# A nanobody against a chalcone isomerase-like protein

A glutamate on a target strand, contacted by much of the nanobody's CDR3 loop, is the landmark of this site on a chalcone isomerase-like protein from Betaproteobacteria. All structures and outcomes here are computed from models of the interface, not measured.

Target: MFRPISQLSLMRLVFAWLMSSAVFATTYGIGDVRFEDSATVFGQKLILNGAAASNILSAKSTVVALYLSKKQNTQEGVANLAGAKRISLIALREISSKDLGNVLMDRIRQNATQDEINSNVLQIVQIGGIFGTVPRLKKDDVVHIDWNPAKKQTEFRLNDKLLGEQIQGESFFGMFTKVWLGPKVREKTRAGLLGQGDPLEVVAP

Starting nanobody: QVQLVESGGALVQPGGSLRLSCAASGFAVRGYSMRWYRQAPGKEREWVAGMSPNGGDTSYEDSVKGRFTISRDDARNTVYLQMNSLKPEDTAVYYCNVLTVQGYWGQGTQVTVSS

Computed backbone of the complex, before any changes:
Amino acid sequence: MFRPISQLSLMRLVFAWLMSSAVFATTYGIGDVRFEDSATVFGQKLILNGAAASNILSAKSTVVALYLSKKQNTQEGVANLAGAKRISLIALREISSKDLGNVLMDRIRQNATQDEINSNVLQIVQIGGIFGTVPRLKKDDVVHIDWNPAKKQTEFRLNDKLLGEQIQGESFFGMFTKVWLGPKVREKTRAGLLGQGDPLEVVAP
Amino acid sequence: QVQLVESGGALVQPGGSLRLSCAASGFAVRGYSMRWYRQAPGKEREWVAGMSPNGGDTSYEDSVKGRFTISRDDARNTVYLQMNSLKPEDTAVYYCNVLTVQGYWGQGTQVTVSS
Repeated sequence: MFRPISQLSLMRLVFAWLMSSAVFATTYGIGDVRFEDSATVFGQKLILNGAAASNILSAKSTVVALYLSKKQNTQEGVANLAGAKRISLIALREISSKDLGNVLMDRIRQNATQDEINSNVLQIVQIGGIFGTVPRLKKDDVVHIDWNPAKKQTEFRLNDKLLGEQIQGESFFGMFTKVWLGPKVREKTRAGLLGQGDPLEVVAP
Repeated sequence: QVQLVESGGALVQPGGSLRLSCAASGFAVRGYSMRWYRQAPGKEREWVAGMSPNGGDTSYEDSVKGRFTISRDDARNTVYLQMNSLKPEDTAVYYCNVLTVQGYWGQGTQVTVSS
């Protein structure tokens, strides 16, 4: 039987210890969007590689962030890096999910090699199905696109709820990064995600 | 560690008032968009109110406009939801949320509006 005083003392000591030993994580910003310097994805700690405003769907309608197990400054480095990977897409306004899915597929076709496209035909079509499961994204909605290296799967989540089925295949995620890192992407977007753009706003603790 | 701890939920009669608190640790609330959500039984979690990082812009879901007010106390690192003219439809678990890419939620506080 726990004594009331010892339970309260333990809870307060644990809470105080966590508060006093907690290091405020550095957070970066673009407008009102805030990016933690790390994330845990499939049990692996990832670090923020970079972030940028994106004009996917024309006007600056989204912000994108890239989380990796270690820093990479080229698309090839990102694609070849071992471990889990996360692309986070943050809606700055209401966005038709169908339109987003179509633009993602079009951007893959514009930026991926023909070999990549040929190897991923069914997977590219699956993007449309994934975004067909909801009618729209609202302002501040977050889509995580996660690479699971153990299962060789790419996973889409809207506000941490699984969106459609996982996309199977070892090469899909690397190809998908070309939506923001490919040769026809605006330099400011690509450089921002590769940690080579203008410094992100540091949000004071 | 980022933590959000809601408090202040209670049983209240229709027309009554409550103030909810969200104590934050691991970050300073003044630098982030802070939001309140609620979830009624059998319904999806819905956005209720939000405040911009500088505190100057607030916004509300239509059904609560004029009745609810979001505010914050930077010195206490706490966000509030003042709820006035409460209705049975406001019965829900209320959650505090900080808008970051990874996102953090509190465990919620129960508000029940009933005679």

Numbering is sequential along each chain, with no antibody scheme applied. Each mutant makes one substitution in the template, the best design so far.

## CDR3 and the target's strands

Q: Binder V101, in CDR3, pairs backbones with target R34 and rests against F35 and I90. What is the expected effect of V101L on binding?

A: It is expected to enhance binding. Leucine keeps the pairing and adds target S88 and V142, while binder Q102 gains contact with target Y67. The longer side chain probably fills this largely hydrophobic pocket better. V101L enters the template.

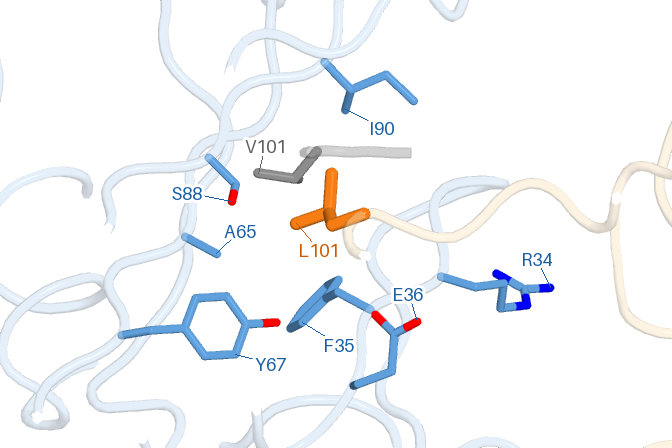
V101L near target R34, F35 and I90, with the old side chain gray, the new one orange and target residues blue. Throughout, dashed lines are the polar contacts of just the one model drawn; the text follows the consensus of the predictions, so the two can differ.

Q: Binder Q102 lies against target E36, A39 and Y67, and its hydrogen-bond partners include Y67 and R86. How would binding shift with Q102G?

A: It would likely weaken sharply. No reliable pose emerges. Glycine gives up every side-chain contact and may also loosen the loop.

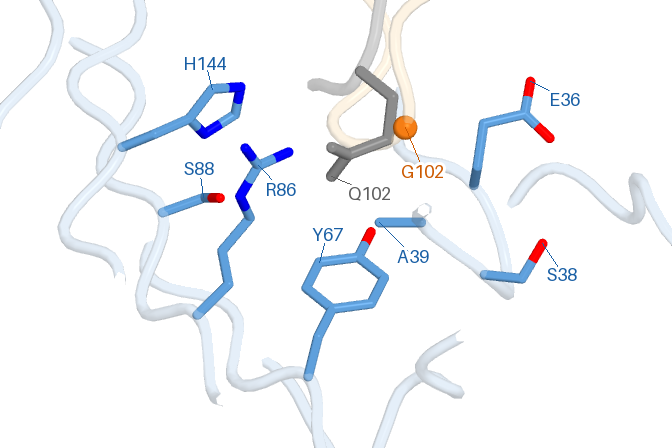
Q102G near target E36, A39, Y67 and R86.

Q: Should we expect Q102Y, replacing the same glutamine beside target E36 and R86, to boost binding?

A: No, expect a steep decline. The complex cannot be modelled with confidence. Tyrosine can hydrogen-bond, but its rigid ring may be too bulky here.

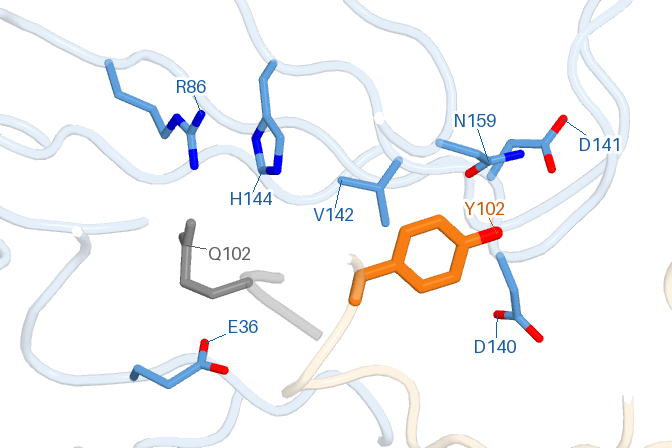
Q102Y laid onto the template's pose, near target E36, R86 and H144.

Q: Binder L101 sits among target F35, S88, I90 and V142. Does L101F improve, impair or maintain binding?

A: It likely impairs it. The ring reaches target V63, A65, Y67 and L89, but the backbone pairing with R34 disappears, as does binder G103's hydrogen bond to target E36. Accommodating the ring seems to displace the loop, so extra contact need not mean a better fit.

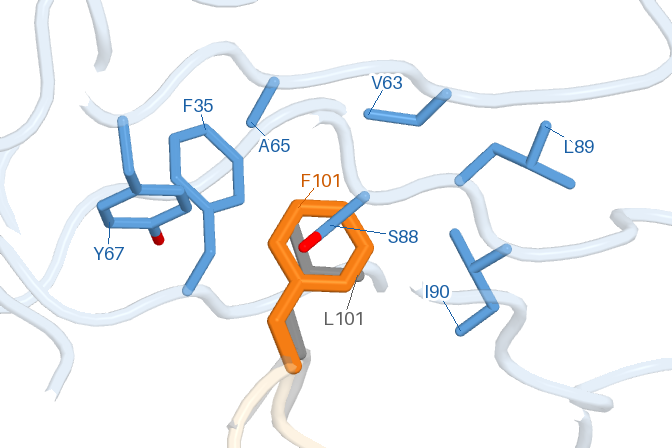
L101F among target F35, V63, A65, Y67 and I90.

## CDR1 and the target's C-terminal tail

Q: Binder G31, in CDR1, offers only a backbone hydrogen bond to target R34. Is binding preserved, improved or reduced following G31Y?

A: Improved, the prediction says. Tyrosine retains that bond and leans on target A204. This added nonpolar contact apparently outweighs the loss of two CDR3 interactions, binder Q102 with target Y67 and binder G103 with target E36. The template becomes G31Y/V101L.

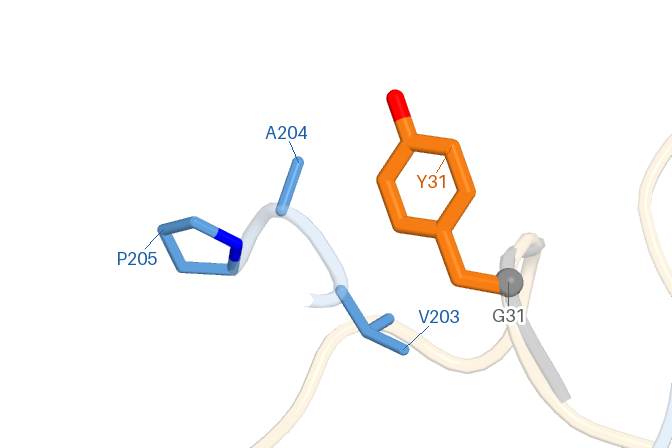
G31Y beside target V203, A204 and P205.

## Around the target's aspartates and arginine

Q: Binder L99, in CDR3, touches target I90 and D140. What effect on binding is expected from L99V?

A: Binding is expected to diminish. Valine still meets D140 but falls short of I90, and binder Y32 loses target V203. Binder S33 and R35 gain hydrogen bonds to target D140, yet these seem not to repay the lost hydrophobic contact.

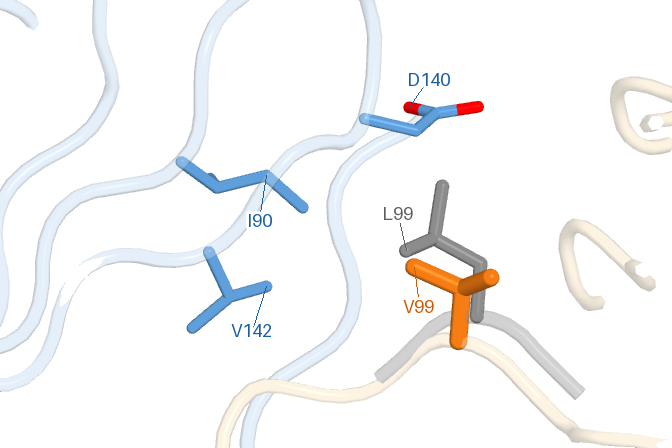
L99V near target I90, D140 and V142.

Q: Binder P53, in CDR2, rests on target D32. How would binding change if the nanobody took on P53E?

A: It would probably fall a long way, and the mutant has no dependable pose. Repulsion from the aspartate is one possible cause, and losing proline's hold on the loop's shape is another.

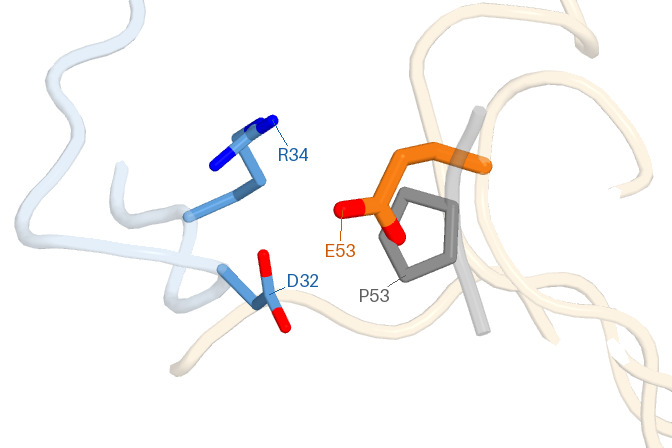
P53E near target D32 and R34.

Q: Binder Y32, in CDR1, nestles against target T27, R34 and V203. Should we expect Y32D to strengthen binding?

A: No, a large drop is likely. The model finds no convincing placement. Although aspartate might attract the arginine, it presumably cannot replace a broad ring that spans these residues.

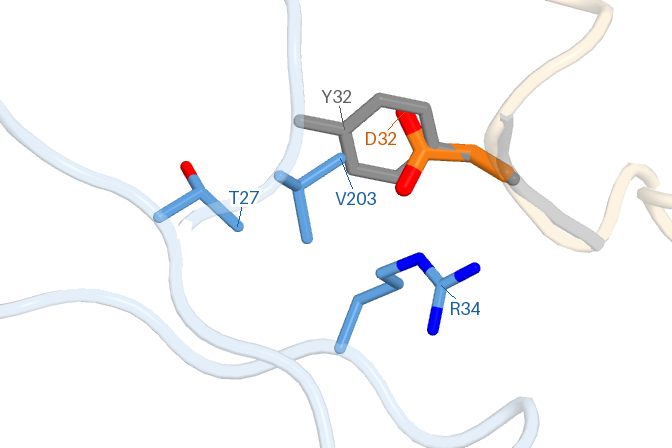
Y32D laid onto the template's pose, near target T27, R34 and V203.

## The middle of CDR3

Q: Binder L101 still occupies the pocket formed by target F35, S88, I90 and V142. Would L101H improve, impair or maintain binding?

A: It likely impairs it severely. Histidine keeps the backbone pairing with target R34 and the contact with F35, but trades S88, I90 and V142 for A39 and Y67. Binder L99 also loses target I90. A polar ring appears poorly suited to the pocket, and new hydrogen bonds elsewhere do not compensate.

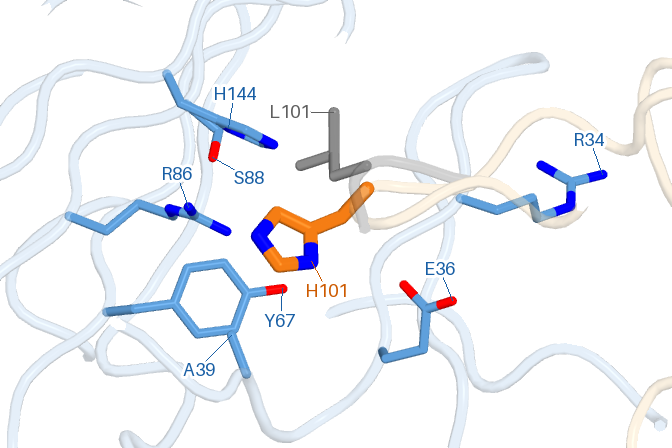
L101H near target R34, E36, A39 and Y67.

Q: Binder T100 lies against target R34 and E36 and hydrogen-bonds to the glutamate. Does T100I leave binding preserved, improved or reduced?

A: Greatly reduced, as modelled. Isoleucine touches only target E36, without the hydrogen bond. Binder N-terminal contacts shift too, with Y32 leaving target V203, and binder Q102 loses its backbone bond to target E36. Threonine's hydroxyl probably helps anchor the loop.

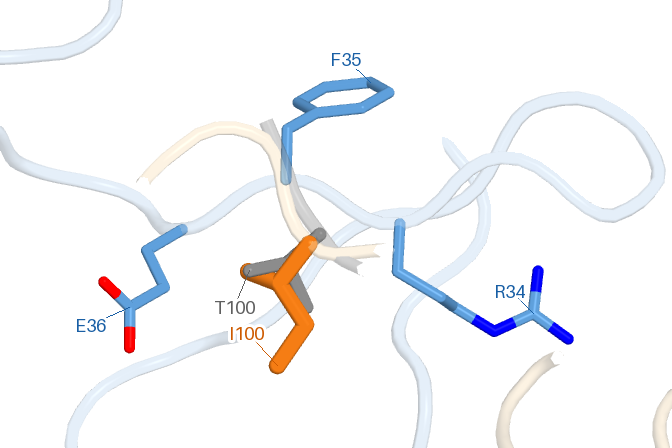
T100I beside target R34, F35 and E36.

Q: T100N puts an amide in place of that threonine between target R34 and E36. What is its expected effect?

A: Binding is expected to diminish drastically, with no trustworthy pose. Polarity alone seems insufficient. The position may need both threonine's compact, branched shape and its precisely placed hydroxyl.

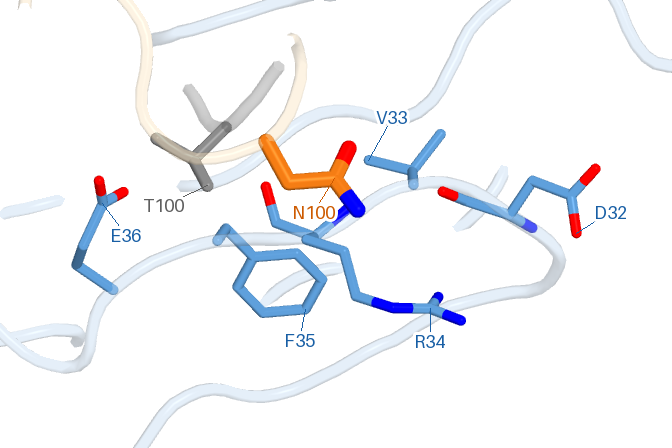
T100N laid onto the template's pose, near target R34, F35 and E36.

Q: Binder Q102 now touches target E36 and A39, with a backbone hydrogen bond to E36 and another bond to R86. How would binding respond to Q102N?

A: It would probably strengthen. Asparagine gives up target A39 and R86 but keeps the backbone bond, adding hydrogen bonds to E36 and the backbone of S38. An amide seems to suit this spot, where glycine and tyrosine fare badly, and the shorter one may meet nearby partners more easily. The template becomes G31Y/V101L/Q102N.

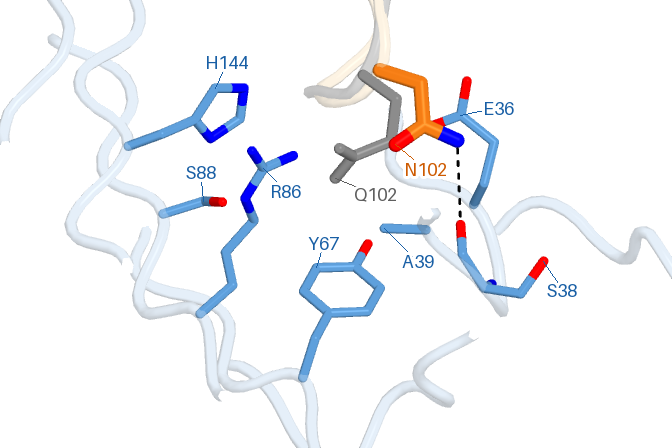
Q102N near target E36, S38, A39 and R86.

## Beside target D32 and D140

Q: Binder P53 remains against target D32. Should we expect P53K to boost binding?

A: No, expect a major decline. No credible pose is found, even though lysine complements the aspartate's charge. Since glutamate fares badly too, proline's compactness or rigidity probably matters more than charge.

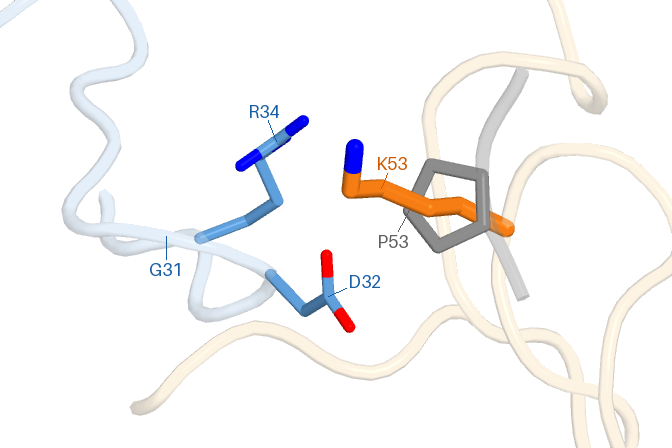
P53K near target G31, D32 and R34.

Q: Binder S33, in CDR1, only grazes target D32. Does S33K improve, impair or maintain binding?

A: It likely improves it. Lysine reaches target D140, lying against it and forming a salt bridge, while binder Y31 gains target V203. These gains apparently outweigh the nearby positive charge of target K139 and binder L101's lost contact with target V142. S33K joins the template.

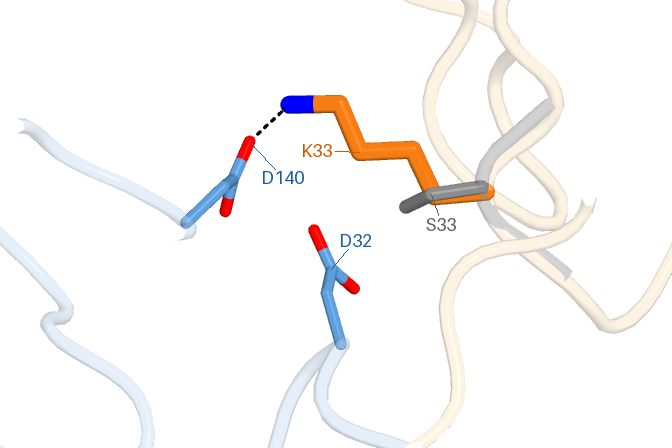
S33K with target D32 and D140.

Q: Binder L99 continues to bridge target I90 and D140. Is binding preserved, improved or reduced following L99E?

A: It is predicted to be much reduced, and the pose becomes uncertain. Glutamate would put negative charge beside both an aspartate and a hydrophobic side chain. Together with the valine result, this suggests a need for nonpolar reach.

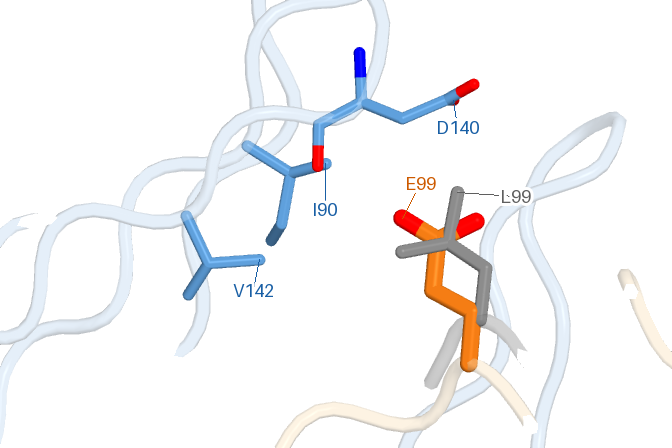
L99E near target I90, D140 and V142.

## What the target wants

The best design is G31Y/S33K/V101L/Q102N. It has a confidently modelled interface and is predicted to bind far better than the starting nanobody.

Its sequence: QVQLVESGGALVQPGGSLRLSCAASGFAVRYYKMRWYRQAPGKEREWVAGMSPNGGDTSYEDSVKGRFTISRDDARNTVYLQMNSLKPEDTAVYYCNVLTLNGYWGQGTQVTVSS

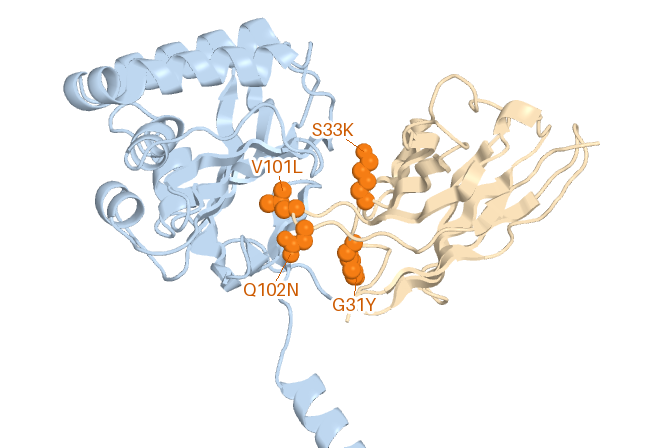
The final complex, with the target pale blue, the binder pale orange and side chains that differ from the start as orange spheres.

In CDR3, the predictions favor leucines at binder positions 99 and 101, both reaching target I90, with the backbone of 101 paired to target R34. They favor threonine at binder 100 and a short amide at 102, each hydrogen-bonded to target E36.

In CDR1, they favor tyrosines at binder 31 and 32, covering target V203 and A204 and lying against T27 and R34, and a lysine at 33 for target D140. In CDR2, they favor keeping proline at 53.

On the binder, they argue against shortening or acidifying 99, exchanging T100 for isoleucine or asparagine, placing rings at 101, putting glycine or tyrosine at 102, swapping Y32 for an acid, or adding either charge at 53.